The starting design is a nanobody (VHH) that has no reliably predicted way of sitting on its target, a bacterial DUF427 domain-containing protein. All structures and binding effects here come from computation, not measurement.

Target sequence: MTEQEHNAHVSPADAPYVAKVGGTVIARSDRAVILQEVSPRKTYPPVIYFPLEDVEQRHLLASDHHSFCPIKGDAGYYSLRTGGETLENAVWFYPDPLPMVAGVKGHVAFYPDRVTVEKV

Starting nanobody: QVQLVESGGGLVQAGGSLRLSCAASGFTVSRFSMYWYRQAPGKEREWVAAIYPRDGDTEYADSVKGRFTISRDNAKNTVYLQMNSLKPEDTAVYYCYVLLLGRYWGQGTQVTVSA

In silico complex, binder last:
Amino acid sequence: MTEQEHNAHVSPADAPYVAKVGGTVIARSDRAVILQEVSPRKTYPPVIYFPLEDVEQRHLLASDHHSFCPIKGDAGYYSLRTGGETLENAVWFYPDPLPMVAGVKGHVAFYPDRVTVEKV
Amino acid sequence: QVQLVESGGGLVQAGGSLRLSCAASGFTVSRFSMYWYRQAPGKEREWVAAIYPRDGDTEYADSVKGRFTISRDNAKNTVYLQMNSLKPEDTAVYYCYVLLLGRYWGQGTQVTVSA
């Protein structure tokens, strides 16, 4: 099997990370993982995945939204509630990730246009 | 394997009380948000109560606040819903749910409140 043009790689984060909405901390973890996705033409921005146990779960709402990625698998979603607002489907996860990205199992990620994710 | 088993439902007169139980296996109830939902005939499933990990803070829907109490027993890995001052509009199938990266619902337990 030759190297594929569309790849993803998961590695441990090199630092603790925090996820925030406004002034509210949604997650803080020293055990995050980073997913790096590449194509033949570009390298995508890295995505920080937080263990669910490190997320402030009172902010998460169940969602029936789902999607599929051919190299990552089936994705599930949560919405975020904070400050009287609901950010619909702002959180995603792969409950049974495909082998290339197995390291994101048990973790969630946040859309960066709605959630600030930064190193501590 | 994550499993949730509800029990304690039944027929009760208005003004009465019931305690529902949700026995959990495959995870530790104190580490994840645990919820009760209910679904009345012809209606969508609605949230009723939550108990949150670690400190055990609780939250309730307005329609049940002051009447229902969610709690947990970590030694038995079980979550409870104490339902007092029951009304006919509380008639529903009650479901236990865990926030654990997927859809982990119990089978439900029927609560019927007669006038």
């Amino acid at each position: 099997m030759t190297e594929q043009e569309h790849n993803a790689h998961v590695s441990p984060a090199d630092a603790p990370y925090v996820a925030k909405v406004g002034g509210t901390v949604i997650a803080r973890s020293d055990r995050a993982v980073i997913l790096q996705e590449v194509s033949p033409r570009k390298t995508y921005p890295p995505v920080i995945y937080f263990p669910l146990e490190d997320v402030e779960q009172r902010h998460l709402l169940a969602s029936d939204h789902h999607s599929f990625c051919p190299i990552k698998g089936d994705a599930g979603y949560y919405s975020l509630r904070t400050g009287g607002e609901t950010l619909e489907n702002a959180v995603w996860f792969y409950p049974d990730p495909l082998p290339m990205v197995a390291g994101v199992k048990g973790h969630v990620a946040f859309y960066p246009d709605r959630v600030t994710v930064e190193k501590v | 394997q994550v499993q949730l088993v509800e029990s304690g439902g039944g027929l009760v007169q208005a003004g009465g009380s019931l305690r529902l139980s949700c026995a959990a296996s495959g995870f530790t109830v104190s580490r994840f948000s645990m919820y009760w939902y209910r679904q009345a005939p012809g209606k969508e499933r609605e949230w009723v109560a939550a108990i949150y990990p670690r400190d055990g803070d609780t939250e309730y829907a307005d329609s049940v606040k002051g009447r229902f109490t969610i709690s947990r027993d970590n030694a038995k890995n079980t979550v409870y819903l104490q339902m007092n001052s029951l009304k006919p509009e509380d008639t529903a199938v009650y479901y236990c749910y865990v926030l654990l990266l997927g859809r982990y619902w119990g089978q439900g337990t029927q609560v019927t409140v007669s006038a």

Residues are numbered sequentially along each chain, not by an antibody scheme. Each design is made from, and compared with, the best one so far, which I call the reference.

The first design carries Pro53Asn in CDR2. With no settled starting pose, the proline has no contacts to describe. This design is predicted to bind far more tightly and becomes the reference. Asn53 hydrogen-bonds to the backbone of target Val55 and Gln57 and rests against Gln57. Its amide can donate hydrogen bonds, which proline cannot, and that probably anchors CDR2, although freeing the loop from proline's constraint may also contribute.

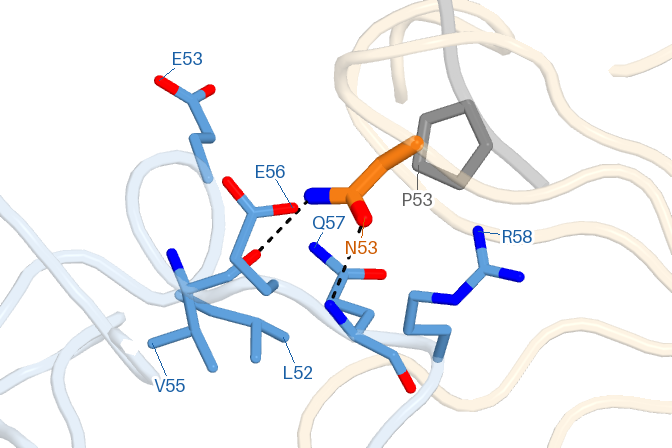
Pro53Asn near target Glu53, Val55 and Gln57, with the old side chain in gray, the new one in orange and target residues in blue. In every panel, a dashed line is a polar contact in that particular model; the text goes by what most predictions agree on, which may be fewer bonds.

Tyr52Phe removes the hydroxyl from a CDR2 ring that lies against target Arg58. The design ranks about the same, so the reference keeps tyrosine. Phe52 still meets Arg58, while binder Glu59 gains a salt bridge to that arginine and binder Leu99 loses contact with target Ala62. The hydroxyl appears dispensable.

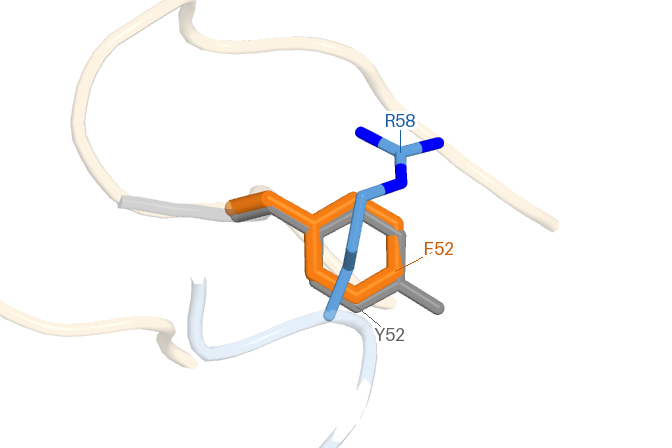
Tyr52Phe beside target Arg58.

Tyr52Leu replaces that same partner of target Arg58 with a branched aliphatic side chain. It is predicted to bind far worse and is dropped. No dependable pose remains to inspect, but a reasonable inference is that the arginine's flat guanidinium group favors an aromatic face, which leucine cannot offer.

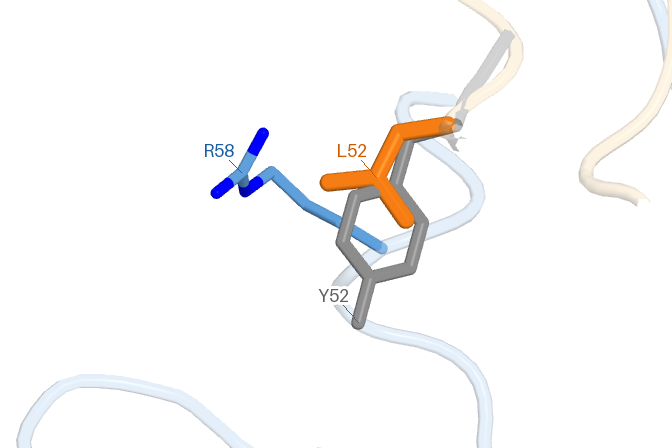
Tyr52Leu laid onto the reference pose, next to target Arg58.

Arg31Lys/Arg103Glu edits two loops. In CDR1, Arg31 lies against target Glu53, forms a salt bridge with it, and makes a backbone hydrogen bond to target Gln57. In CDR3, Arg103 hydrogen-bonds to the backbone of target Ser63 and pairs with target Asp64. Together the edits are predicted to boost binding, and both enter the reference. Lys31 preserves the arginine's interactions, whereas Glu103 trades the old ones for contact with target Ala62 and sits near the like charge of Asp64. These contacts do not explain the gain, and neither edit can be credited alone.

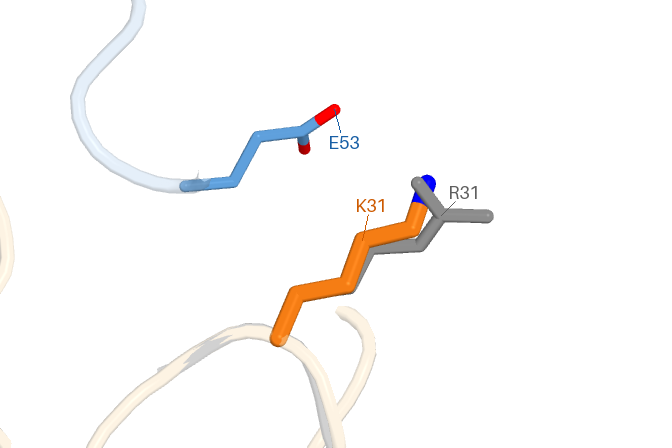
The Arg31Lys edit with target Glu53.

Phe32Gly strips away a CDR1 side chain that leans on target Leu52 and Glu53. The result ranks worse, and the reference stands. Gly32 only grazes target Gln57. Binder Ser33 picks up a hydrogen bond to that glutamine, but binder Leu99 and Glu103 both come away from target Ala62. Lost packing and a more flexible loop are plausible causes.

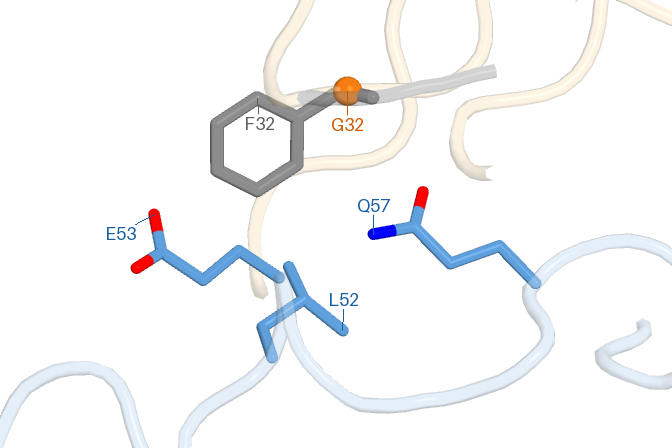
Phe32Gly among target Leu52, Glu53 and Gln57.

Phe32Trp instead enlarges the ring that touches target Leu52 and Glu53. This edit is expected to hurt badly and is not kept. Trp32 retains both contacts and also reaches target Gln57, but binder Lys31 loses its backbone hydrogen bond to that residue. The backbone bond to target Tyr78 also moves from binder Leu101 to Leu100. The bulky indole may be pushing the neighboring backbone out of position.

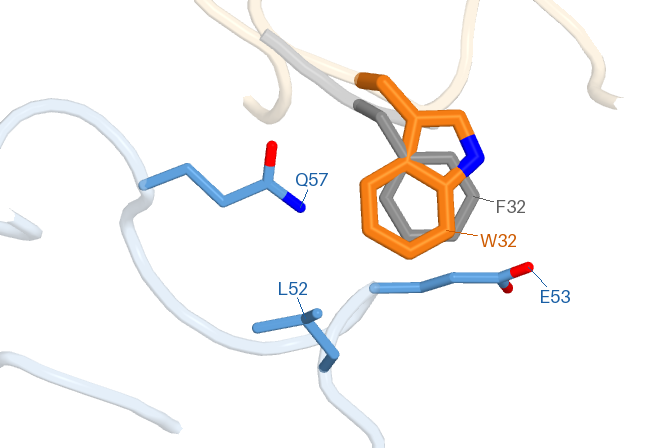
Phe32Trp with target Leu52, Glu53 and Gln57.

In CDR3, Leu99Pro/Leu100Asp changes adjacent leucines. Leu99 nestles against target Leu60, Ala62 and Tyr78, while Leu100 just brushes target Leu52 and Tyr78. Predicted binding is greatly diminished, so both leucines stay. The design has no well-defined pose. Proline could distort the loop and sacrifice packing, and aspartate brings a charge close to nonpolar surface, but their effects cannot be separated.

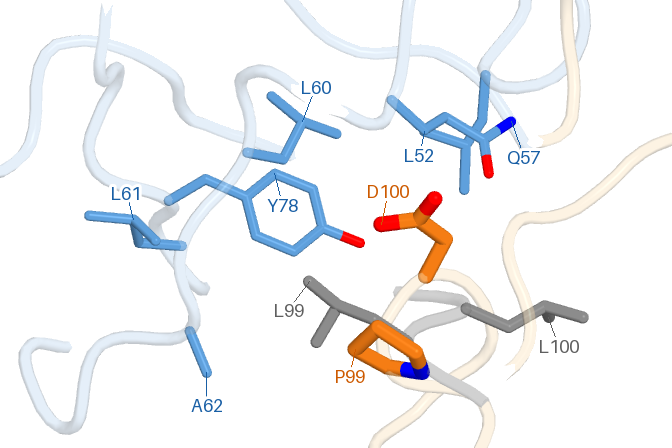
Leu99Pro/Leu100Asp overlaid on the reference pose, with target Leu52, Leu60, Ala62 and Tyr78.

Next comes Leu101Phe, also in CDR3. The leucine contacts target Leu52, Phe93 and Gly106, and its backbone hydrogen-bonds to target Tyr78. This design ranks far better and takes over as the reference. Phe101 touches the same Leu52, Phe93 and Gly106, while binder Leu100 now supplies the backbone bond to Tyr78 and binder Leu99 adds contact with target Leu61. The phenyl ring probably fills this hydrophobic patch more snugly and helps seat the rest of the loop.

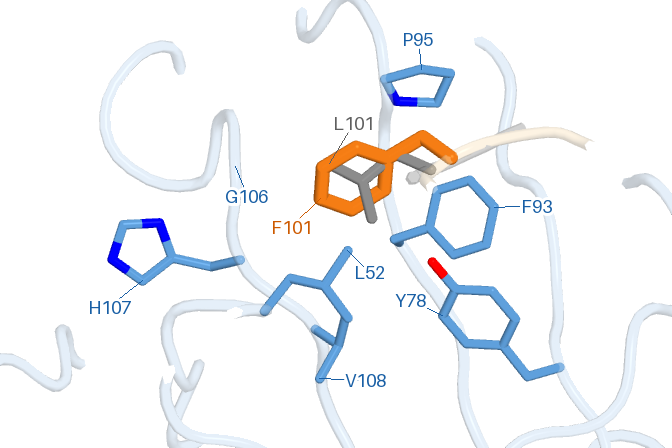
Leu101Phe amid target Leu52, Tyr78, Phe93 and Gly106.

On this new background, Phe32Trp is tried again, with Phe32 now touching target Gln57 as well as Leu52 and Glu53. The design is predicted to bind more weakly, leaving the reference unchanged. Trp32 has the same partners, and binder Asp55 gains a salt bridge to target Arg58, but the backbone bond from binder Lys31 to target Gln57 disappears again. Seeing that loss on both backgrounds supports the idea that tryptophan crowds this spot.

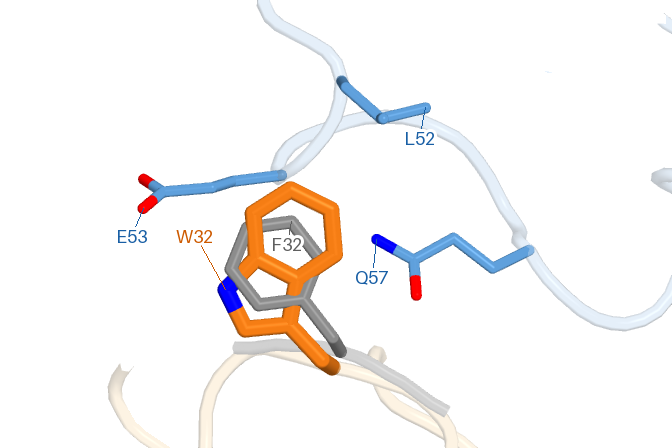
Phe32Trp on the updated reference, beside target Leu52, Glu53 and Gln57.

Asn53Phe puts an aromatic ring in place of the amide, which in the current reference hydrogen-bonds to the backbone of target Glu53, Val55 and Gln57 and rests on Gln57. It ranks far worse and is set aside. Phe53 lies against Val55 and Gln57 without those hydrogen bonds. Binder Phe101 gains a backbone bond to target Tyr78 and contact with target His107, but these apparently cannot make up for leaving the target backbone without its polar partner.

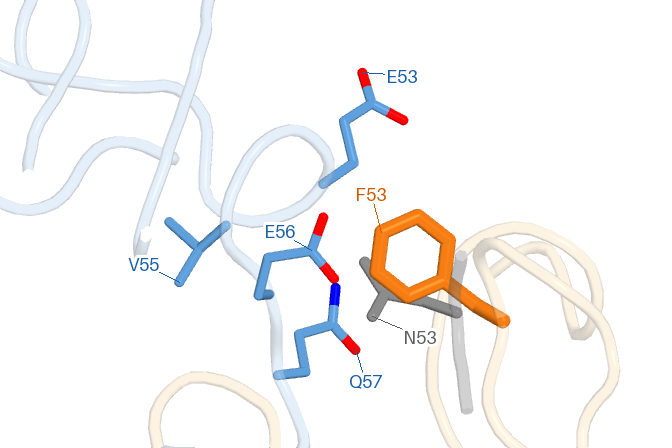
Asn53Phe alongside target Glu53, Val55, Glu56 and Gln57.

With Asn53Gly, the side chain bonding to that stretch of target backbone is removed altogether. The design is predicted to bind far more weakly, so asparagine remains. Gly53 makes no lasting contact with the target, and binder Lys31 loses its backbone bond to target Gln57. Since neither a large side chain nor the absence of one substitutes, the amide's hydrogen bonds are probably what matters.

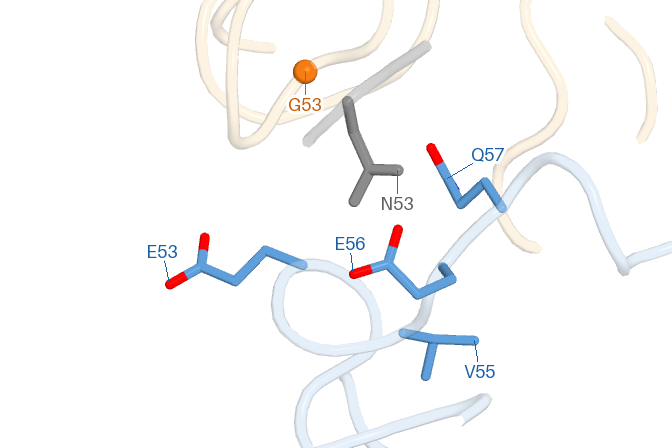
Asn53Gly facing target Glu53, Val55, Glu56 and Gln57.

Phe101Met swaps the ring sitting on target Leu52, Phe93 and Gly106 for a flexible thioether chain. This is predicted to diminish binding sharply, and the reference holds. Met101 keeps those partners and extends to target Pro95 and His107, while binder Phe32 loses touch with target Gln57. Reaching more residues need not mean fitting better: a rigid, flat ring likely matches this patch more closely than either methionine or leucine.

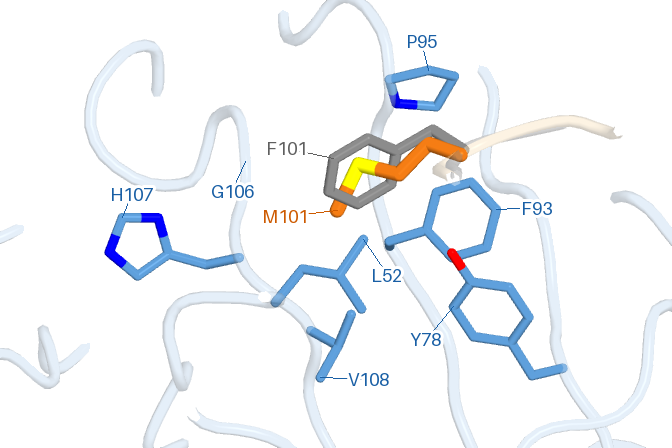
Phe101Met with target Leu52, Phe93, Pro95, Gly106 and His107.

Back in CDR2, Arg54His alters a residue that lies along target Glu56 and forms a salt bridge with it. Predicted binding is essentially unchanged, and the reference retains arginine. His54 still contacts Glu56, with a hydrogen bond replacing the salt bridge. That suggests a polar partner is enough here, even without a full positive charge.

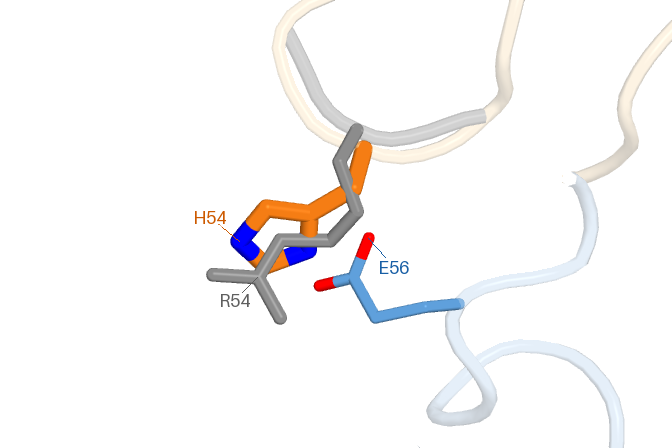
Arg54His next to target Glu56.

Tyr52Ile/Asp57Ser edits both the ring resting on target Arg58 and the CDR2 aspartate that pairs with its charge. The combination ranks far worse and is not carried forward. Ile52 still touches Arg58, but Ser57 scarcely does. Binder Glu59 gains a salt bridge to that arginine, and binder Leu99 gains a backbone bond to target Gln57 while leaving target Leu61. Binder Lys31 and Asn53 both lose their hydrogen bonds to Gln57. Changing the grip on Arg58 seems to shift the wider interface, though either edit could be responsible.

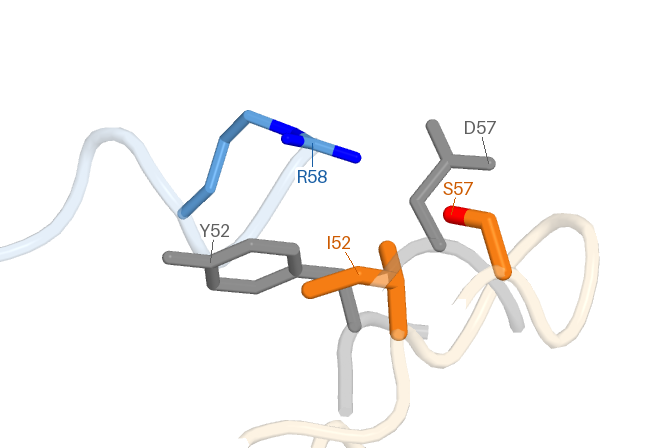
Tyr52Ile/Asp57Ser around target Arg58.

In Tyr52Arg/Phe101Trp, the residues replaced are the tyrosine against target Arg58 and the phenylalanine against target Leu52, Phe93 and Gly106. The pair is expected to hurt severely, and neither edit is adopted. No convincing pose emerges. Arg52 might repel the target's arginine, and Trp101 might be too large for its patch, but this design isolates neither effect.

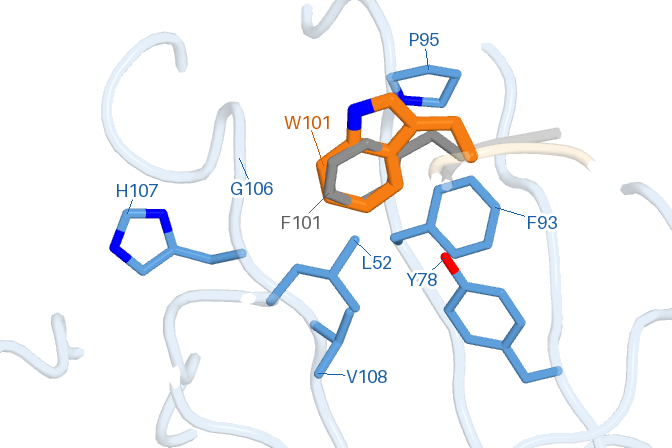
The Phe101Trp edit placed on the reference pose, near target Leu52, Tyr78, Phe93 and Gly106.

Phe32Trp/Asn53Pro enlarges the ring that contacts target Leu52, Glu53 and Gln57, and restores proline where asparagine bonds to the backbone of target Glu53, Val55 and Gln57. It is predicted to bind far worse than the reference, which stays in place. The nanobody no longer has a trustworthy pose. This fits the single-edit comparisons, in which Trp32 and Pro53 each rank below the residue they replace here, probably through crowding and missing hydrogen bonds respectively.

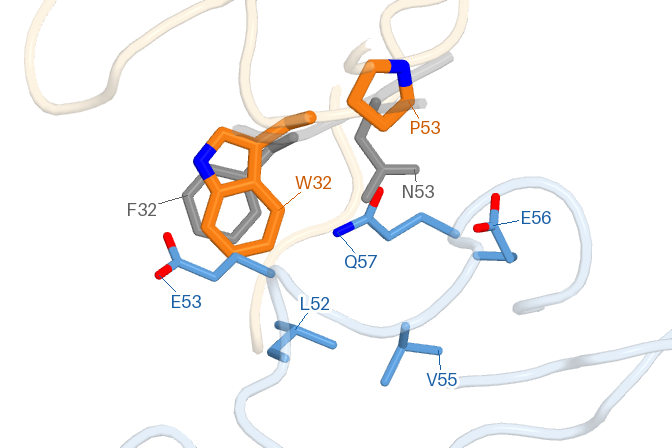
Phe32Trp/Asn53Pro superimposed on the reference pose, with target Leu52, Glu53, Val55 and Gln57.

The best design overall is therefore Arg31Lys/Pro53Asn/Leu101Phe/Arg103Glu. It ranks far better than the start and has a confidently predicted interface.

Final nanobody: QVQLVESGGGLVQAGGSLRLSCAASGFTVSKFSMYWYRQAPGKEREWVAAIYNRDGDTEYADSVKGRFTISRDNAKNTVYLQMNSLKPEDTAVYYCYVLLFGEYWGQGTQVTVSA

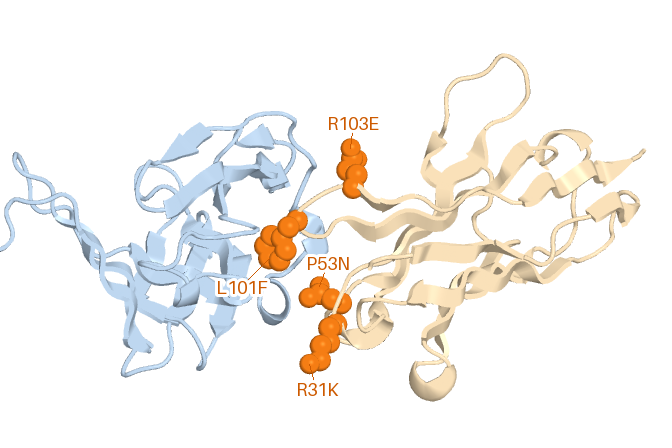
The whole final complex, with the target in pale blue, the binder in pale orange and side chains that differ from the start as orange spheres.

For this target, the predictions favor a polar anchor combined with closely fitted hydrophobic packing. The anchor is binder Asn53, whose amide bonds to the backbone of target Glu53, Val55 and Gln57, supported by backbone bonds from binder Lys31 and Ser33 to Gln57. The packing comes from binder Phe101 on target Leu52, Phe93 and Gly106, and binder Phe32 on target Leu52, Glu53 and Gln57. Alongside them, binder Leu99 covers target Leu60, Leu61, Ala62 and Tyr78, and the backbone of binder Leu100 bonds to Tyr78.

Around that core, the favored designs meet target Arg58 with tyrosine or phenylalanine at binder position 52, and the best adds a salt bridge from binder Asp57. Binder Lys31 pairs with target Glu53, and either arginine or histidine at binder position 54 suits target Glu56. Binder Glu103 touches target Ala62, but its own contribution is unresolved.

The predictions argue against giving up the binder's amide at 53, losing the ring at 52, putting glycine or tryptophan at 32, using leucine or methionine at 101, or introducing proline and aspartate together at 99 and 100. They favor side chains that fit the surface and preserve the hydrogen bonds around target Gln57 over those that merely touch more of it.